# Mutating an antibody Fv against acyl carrier protein

The target was a bacterial acyl carrier protein: MSEAAVSTLIPDIKEILAQHGRFPVENLSGADDLYNAGLTSLATVAVMLALEDKFNVEFPDTMIGRRTFRSMESIAEAITQLAA

The starting Fv, numbered sequentially along each chain, was: VH: QVQLVESGGGVVRPGRSLRLSCAASGFTLSSFIMNWVRQAPGKGLEWVAYIFGTAGNTYYRDSVKGRFTISRDDSKNTLYLQMNSLRTEDTAVYYCARISFQLDPRTGLTAYMGVWGLGTTVTVSS VL: DIVMTQSPLSLSVTPGEPASISCRSSQSLVKSNGKTSLDWYLQKPGHSPQLLIYLVSNRFSGVPDRFSGSGSGTEYTLKISRVEAEDVGVYYCMQRRQPPYTFGQGTKLEIK

This is the structural model for those sequences.
Amino acid sequence: MSEAAVSTLIPDIKEILAQHGRFPVENLSGADDLYNAGLTSLATVAVMLALEDKFNVEFPDTMIGRRTFRSMESIAEAITQLAA
Amino acid sequence: QVQLVESGGGVVRPGRSLRLSCAASGFTLSSFIMNWVRQAPGKGLEWVAYIFGTAGNTYYRDSVKGRFTISRDDSKNTLYLQMNSLRTEDTAVYYCARISFQLDPRTGLTAYMGVWGLGTTVTVSS
Amino acid sequence: DIVMTQSPLSLSVTPGEPASISCRSSQSLVKSNGKTSLDWYLQKPGHSPQLLIYLVSNRFSGVPDRFSGSGSGTEYTLKISRVEAEDVGVYYCMQRRQPPYTFGQGTKLEIK
């Protein structure tokens, strides 16, 4: 039985950012600001949709914004809250 | 092995304060969503609050909001419930409980509240 | 807040006979992606609650296959195909669709 802690989601989130974010992610840490690193508003939507598909979660409109998508850690925390 | 042990319950008068502790072993508290759930004598289960994330994001049931504070000390791997302005209706056994996650390729990220402590009893009486 | 209503609140069952417990929610628990966070717990006398079923129908580790869950929308059912003495206790449904998380009132199961 495989249990996922919040931090164990970071590699999957990083892969999605690499595939859909259209900016370099290789050297980012979990706390790094993704918009400062190059994430755009348009790419955020693509990343969100890929995350919803991967984790089978649904982001409410109130979560769609820079606060949620600021870092891989904030994304992981939102995903675990939505799956709870 | 994964274990939760509550302590700090007792008998107090209305208006007083009490702090409950929940010592966790076998896992890191900040990696999970941690909850307090209570049960008044002869009554059903009632969810109280949770805390999650590195910043300690919290949510409370309305009847305790402003009076109770859920927190954790990561260096002690211990969850707390600070209960202020206690009322007779807060009399209950208090459980801590962990929400765990499982990532499945077919169903995605699922969650369940599968680890519960033994409970600690709080009695608020005049 | 989502109100969870269980029925019956008490039942008495002859060993080996089936039992069925219903749980109704005040609003749909089903999200647009089909996920339904409805769980079932058993609290045996003198013990902490223990998880039986999560996400409507998934048995938790170590739970016998005589326990099953079903339902959708606002109506959910826990079934025990053959009640055993160890099944005595209070059964709770709980929604995790949104905080505050809420439980049903409980259903006390006794052996005749």
């Amino acid at each position: 039985m495989s249990e996922a802690a919040v931090s164990t989601l970071i590699p999957d989130i990083k892969e999605i950012l690499a595939q859909h974010g259209r900016f370099p992610v290789e050297n980012l840490s979990g706390a790094d600001d993704l918009y400062n690193a190059g994430l755009t508003s348009l790419a955020t939507v693509a990343v969100m949709l890929a995350l919803e598909d991967k984790f089978n979660v649904e982001f409410p409109d109130t979560m769609i914004g820079r606060r949620t998508f600021r870092s891989m850690e904030s994304i992981a925390e939102a995903i675990t809250q939505l799956a709870a | 092995q994964v274990q939760l042990v509550e302590s700090g319950g007792g008998v107090v008068r209305p208006g007083r304060s009490l702090r409950l502790s929940c010592a966790a072993s076998g896992f890191t508290l900040s990696s999970f969503i941690m909850n307090w759930v209570r049960q008044a004598p002869g009554k059903g289960l009632e969810w109280v609050a949770y805390i999650f994330g590195t910043a300690g994001n919290t949510y409370y049931r309305d009847s305790v909001k402003g009076r109770f504070t859920i927190s954790r000390d990561d260096s002690k791997n211990t969850l707390y419930l600070q209960m202020n302005s206690l009322r007779t209706e807060d009399t209950a056994v208090y459980y801590c409980a962990r929400i765990s996650f499982q990532l499945d390729p077919r169903t995605g990220l699922t969650a369940y509240m599968g680890v519960w402590g033994l409970g600690t009893t709080v009695t608020v009486s005049s | 807040d989502i109100v969870m209503t269980q029925s019956p609140l008490s039942l008495s069952v002859t060993p080996g006979e089936p039992a069925s417990i219903s749980c109704r929610s005040s609003q749909s628990l089903v999200k647009s992606n089909g996920k339904t966070s409805l769980d079932w717990y058993l609290q045996k006398p003198g013990h902490s609650p223990q998880l039986l079923i999560y996400l409507v129908s998934n048995r938790f580790s170590g739970v016998p296959d005589r326990f099953s869950g079903s339902g959708s929308g606002t109506e959910y059912t826990l079934k025990i195909s053959r009640v055993e003495a160890e099944d005595v206790g209070v059964y709770y449904c709980m929604q995790r669709r949104q905080p505050p998380y809420t439980f049903g009132q409980g259903t006390k199961l006794e052996i005749k």

All structures and effects on binding described here were computed, and none was measured.

## 1. VH Gly53 to Leu

The first design changed VH Gly53 to Leu in CDR-H2, where the glycine only grazed target Glu77. It ranked about level with the starting Fv, which remained the incumbent. The leucine reached target Val6, so there was apparently room for a side chain but little to gain from this one.

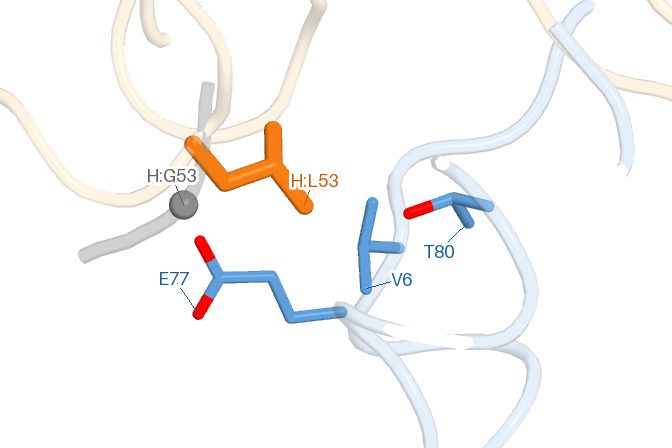
VH Gly53 to Leu, with the old residue in gray, the new one in orange and target Val6, Glu77 and Thr80 in blue. Here and below, any dashes link polar atoms that lie close in one sampled model; the text follows the consensus of the predictions, so the two can differ.

## 2. VH Thr110 to Ile and VL Ser32 to Arg

This design paired VH Thr110 to Ile, at a CDR-H3 position with no lasting target contact, with VL Ser32 to Arg in CDR-L1, where the serine hydrogen-bonded to target Glu58. It outperformed the incumbent in silico, and both mutations were carried forward. Ile110 likewise found no steady partner, while Arg32 lay against Glu58. A positive charge beside a carboxylate was a plausible reason, but this design alone could not separate the mutations.

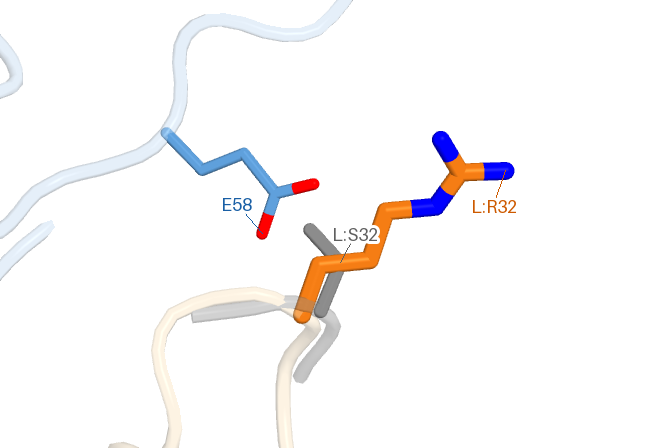
VL Ser32 to Arg, beside target Glu58.

## 3. VH Phe101 to Leu

In CDR-H3, VH Phe101 shared a backbone hydrogen bond with target Ala4 and rested on Thr80 and Ala83. Its mutation to Leu was predicted to boost binding, giving a new incumbent. The leucine kept the backbone bond and touched target Ala4, Ala5 and Thr80. Nearby, VH Gln102 and Asp104 picked up target Met1, and VH Leu103 bonded backbone to backbone with target Ser2. The smaller side chain may have let the target's N-terminus settle along the loop.

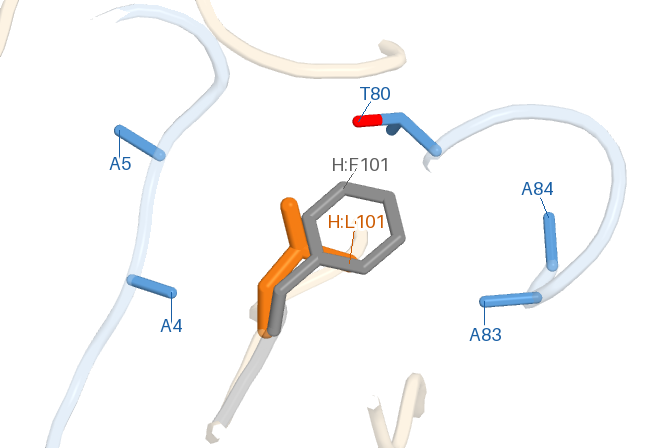
VH Phe101 to Leu, among target Ala4, Ala5, Thr80 and Ala83.

## 4. VL Arg32 to Ser

VL Arg32, which by now formed a salt bridge with target Glu58 as well as lying against it, was returned to Ser. The design ranked far worse, so the arginine stayed. Serine recovered its hydrogen bond to Glu58, but the salt bridge went, as did the bond from VH Leu103 to target Ser2. With VH Ile110 still in place, this reversion showed that the arginine mattered in itself, probably through its charge.

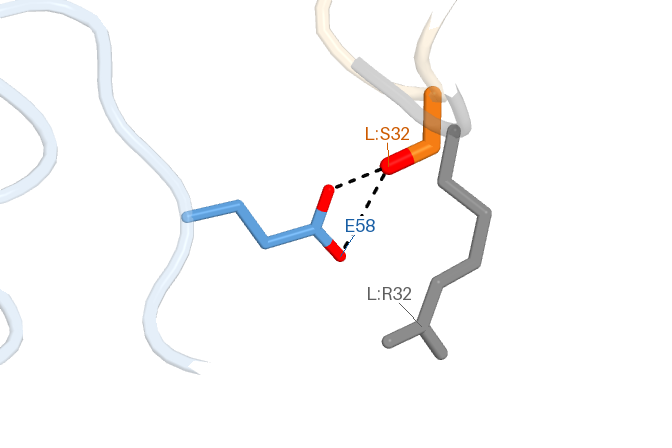
VL Arg32 to Ser, with target Glu58.

## 5. VH Leu103 to Ile

VH Leu103, which paired with the backbone of target Ser2 and leaned on Phe55, was changed to Ile. This design was expected to be a weaker binder and was dropped. The isoleucine touched target Ala4 and Leu9 in place of both earlier partners. Branching closer to the backbone may have shifted how this stretch of the loop sat.

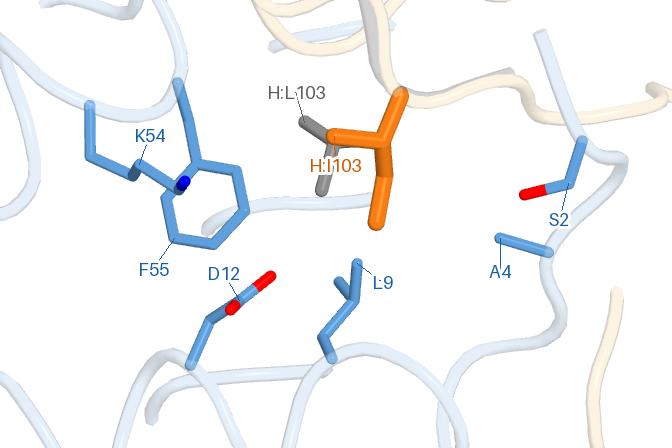
VH Leu103 to Ile, near target Ser2, Ala4, Leu9 and Phe55.

## 6. VL Arg32 to Ile

Mutating VL Arg32 to Ile replaced the salt-bridge partner of target Glu58 with a hydrophobic side chain. The result underperformed the incumbent in silico by a wide margin. Isoleucine still touched Glu58 but could not pair with its charge, and VH Leu103 again lost its bond to target Ser2. Together with the serine result, this suggested that neither packing nor a neutral hydrogen bond could replace the ion pair.

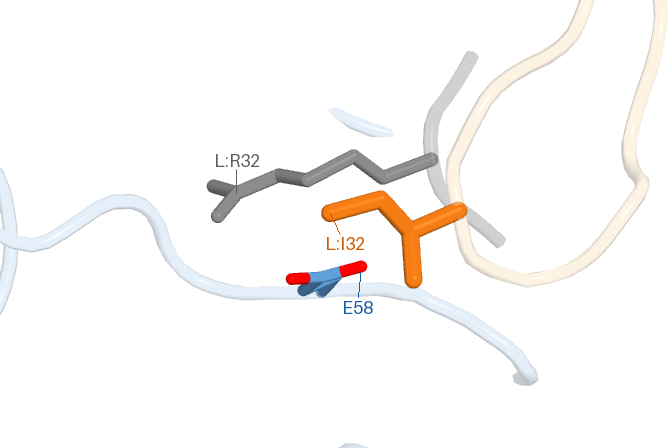
VL Arg32 to Ile, next to target Glu58.

## 7. VH Gly53 to Asn

VH Gly53, still only brushing target Glu77, was mutated to Asn. The Fv was predicted to bind much more weakly, and the glycine was retained. Asparagine touched target Val6, as leucine had. The backbone hydrogen bond to Glu77 moved from VH Thr54 to Ala55, and CDR-H3 lost contacts with target Met1 and Ser2. Since leucine had been tolerated, albeit in the starting Fv, size alone was an unlikely cause. A polar amide against valine, or the rearranged loop, seemed more plausible.

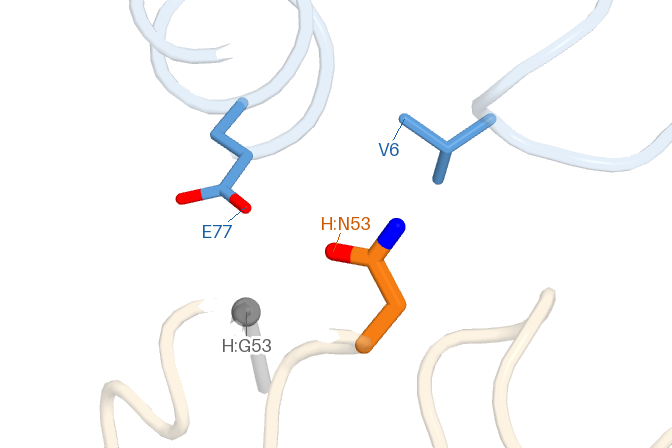
VH Gly53 to Asn, with target Val6 and Glu77.

## 8. VL Tyr101 to Val

In CDR-L3, VL Tyr101 made only glancing contact with target Ala84. Changing it to Val was predicted to diminish binding, and the incumbent stood. Valine had no steady contact with the target. VH Tyr59 gained a hydrogen bond to target Gln81 and VH Ala111 met Ala83, but VH Leu101 lost its backbone bond to Ala4, and VH Gln102 left Met1 and Ser2. The tyrosine ring may therefore have acted indirectly, by supporting CDR-H3.

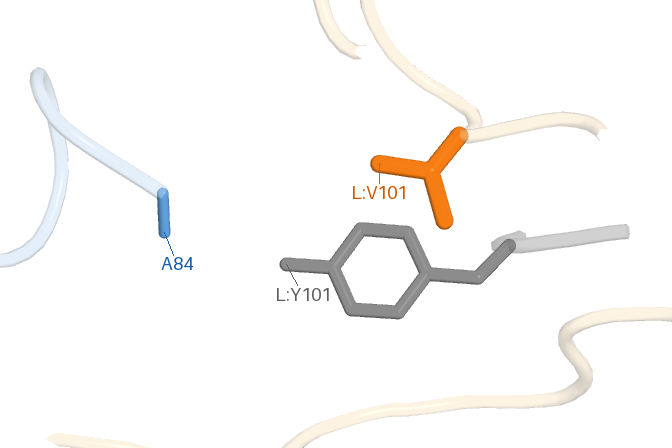
VL Tyr101 to Val, near target Ala84.

## 9. VL Arg96 to Lys

VL Arg96 in CDR-L3, which hydrogen-bonded to the backbone of the target's C-terminal Ala84, was exchanged for Lys. This design ranked far worse and was set aside. Lysine touched Ala84 without the hydrogen bond, and CDR-H3 lost its contacts with target Ser2 while gaining others with Glu3 and Val6. Because the charge was unchanged, the reach and bonding geometry of the guanidinium group were probably what counted.

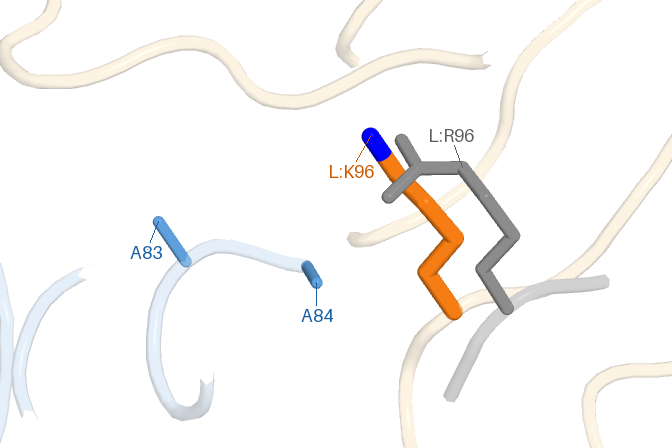
VL Arg96 to Lys, beside target Ala83 and Ala84.

## 10. VH Ser31 to Glu

In CDR-H1, VH Ser31 held target Val6 through a bond between their backbones. With Glu in its place, the Fv was predicted to bind more tightly and became the incumbent. The glutamate lay against target Ala5 and Ser7 and hydrogen-bonded to the backbones of Val6 and Ser7 and to the Ser7 hydroxyl. VH Tyr50 also gained a hydrogen bond to target Gln81, and VH Ala111 a contact with Ala83. Val6 and Ser7 begin a helix, so the carboxylate probably capped its exposed amide groups.

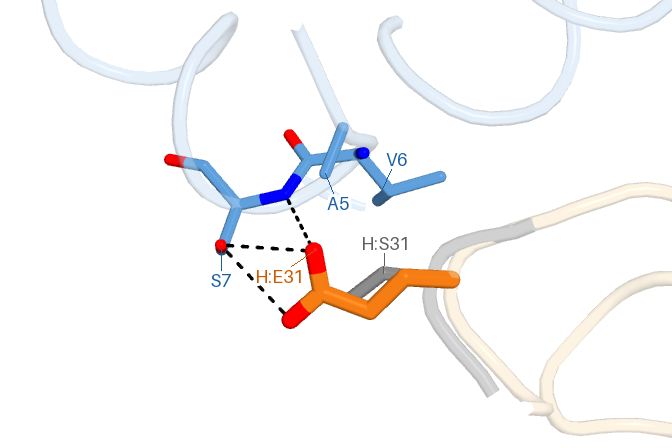
VH Ser31 to Glu, alongside target Ala5, Val6 and Ser7.

## 11. VH Glu31 to Thr

The new VH Glu31, bonded to target Val6 and Ser7, was then mutated to Thr. A much weaker binder was expected from this change, so the glutamate stayed. Threonine touched target Ala5 and fell back on the backbone bond to Val6, while the gains at VH Tyr50 and Ala111 disappeared. Like serine, it presumably lacked the length and charge to cap the helix.

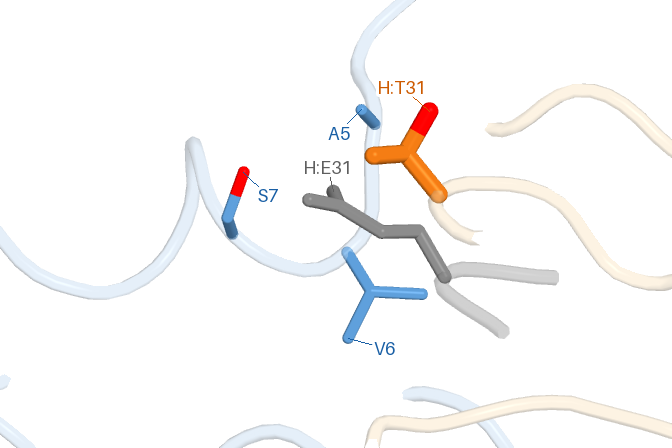
VH Glu31 to Thr, with target Ala5, Val6 and Ser7.

## 12. VH Gly108 to Lys

VH Gly108 in CDR-H3 skimmed target Lys54, Phe55 and Asn56. The design with Lys there underperformed in silico and was not kept. Lysine made only marginal contact with Lys54 and Phe55, while VH Thr107 lost its bond to Asn56, VH Leu109 left target Ile79, and VH Ala111 left Ala83. The loop may have needed glycine's flexibility, and a positive charge near Lys54 may have added to the cost.

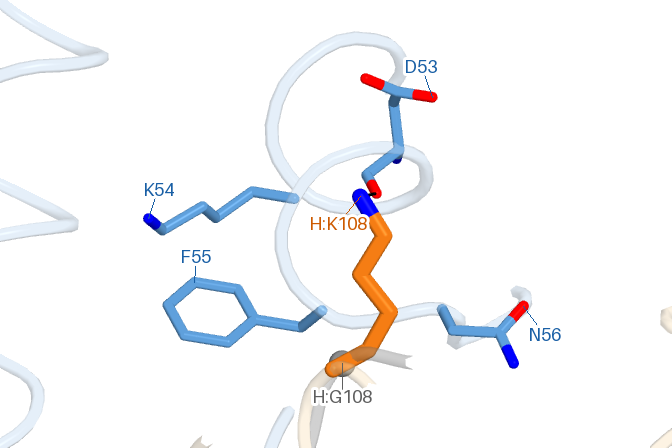
VH Gly108 to Lys, near target Asp53, Lys54, Phe55 and Asn56.

## 13. VH Ile99 to Arg and VH Leu109 to Arg

This design combined VH Ile99 to Arg with VH Leu109 to Arg. Ile99 scarcely reached target Ala84, whereas Leu109 sat among target Leu9, Phe55, Ile79 and Ala83 and bonded to the Phe55 backbone. The pair ranked far worse than the incumbent. No reliable binding pose emerged, so there were no new contacts to interpret. Placing a charge in the hydrophobic site of Leu109 was a likely cause, though neither mutation was tested alone.

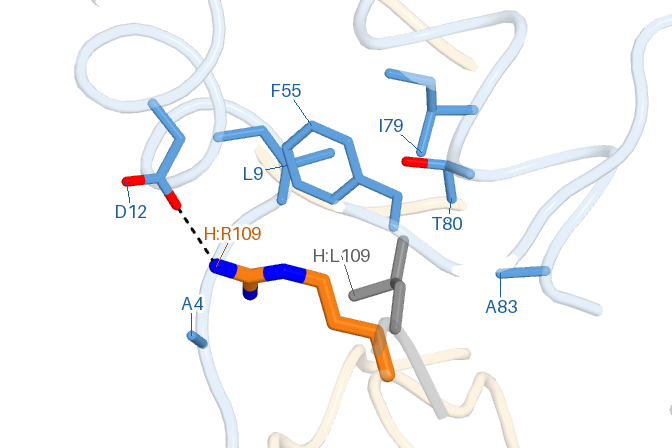
VH Leu109 to Arg, with target Leu9, Phe55, Ile79 and Ala83.

## 14. VH Ala111 to Glu

VH Ala111, resting on target Ala83, was mutated to Glu. This was predicted to diminish binding sharply, and the alanine was retained. The glutamate touched target Thr80, Ala83 and Ala84 and bonded to the Ala84 backbone, as did VL Lys31 and Ser37. However, VL Arg96 lost its own bond there, and VH Tyr50 lost target Gln81. Crowding an acid against the target's C-terminus probably cost more than the added contacts returned.

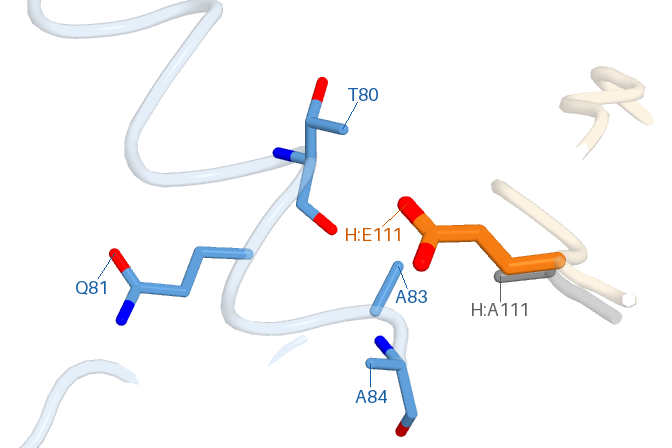
VH Ala111 to Glu, among target Thr80, Gln81, Ala83 and Ala84.

## 15. VH Ala111 to Asp

Changing VH Ala111 to Asp put a shorter acid at the same contact with target Ala83. It too ranked far worse, leaving the incumbent in place. The complex could not be modelled with confidence, so contacts offered no explanation, but both acids pointed to a site unsuited to negative charge or added bulk.

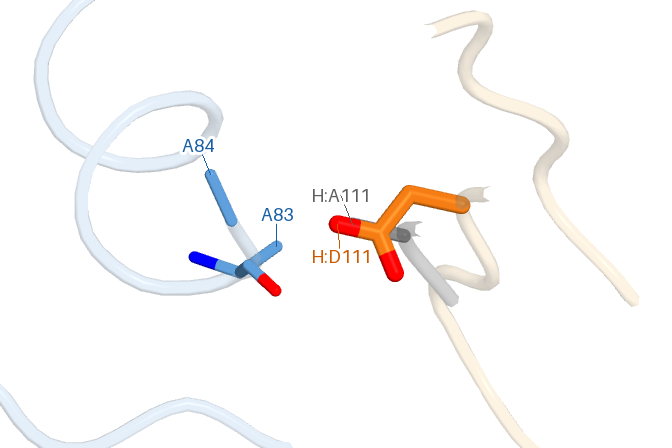
VH Ala111 to Asp, beside target Ala83 and Ala84.

## The final design and what the target wants

The best Fv was design 10, which ranked far better than the start and carried VH Ser31 to Glu, VH Phe101 to Leu, VH Thr110 to Ile and VL Ser32 to Arg. Its interface was predicted with confidence.

Its sequence was: VH: QVQLVESGGGVVRPGRSLRLSCAASGFTLSEFIMNWVRQAPGKGLEWVAYIFGTAGNTYYRDSVKGRFTISRDDSKNTLYLQMNSLRTEDTAVYYCARISLQLDPRTGLIAYMGVWGLGTTVTVSS VL: DIVMTQSPLSLSVTPGEPASISCRSSQSLVKRNGKTSLDWYLQKPGHSPQLLIYLVSNRFSGVPDRFSGSGSGTEYTLKISRVEAEDVGVYYCMQRRQPPYTFGQGTKLEIK

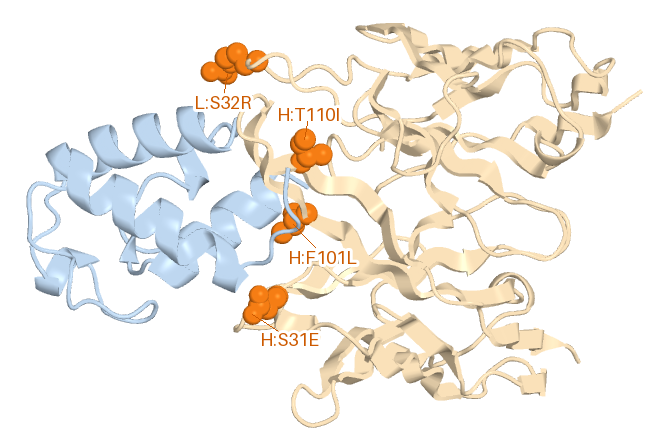
The whole final complex, with the target in pale blue, the Fv in pale orange and the side chains that differ from the start as orange spheres.

The predictions favored a hydrophobic centre built from CDR-H3 leucines. VH Leu109 sat against target Leu9, Phe55, Ile79 and Ala83, while VH Leu101 and Leu103 combined packing with backbone bonds to the target's N-terminus. Around this centre they favored long, charged side chains with specific partners: Glu at VH 31 for the helix start at Val6 and Ser7, Arg at VL 32 for Glu58, and Arg at VL 96 for Ala84. VH Arg98 paired with target Glu3 and VH Phe52 lay against the C-terminal helix, but neither was varied, and the contribution of VH Ile110 was never isolated.

The predictions also favored keeping VH Gly108, VH Ala111 and VL Tyr101, despite their modest direct contacts. They argued against acids at VH 111, Asn at VH 53 and arginines placed together at VH 99 and 109, and even against the seemingly conservative Ile at VH 103 and Lys at VL 96.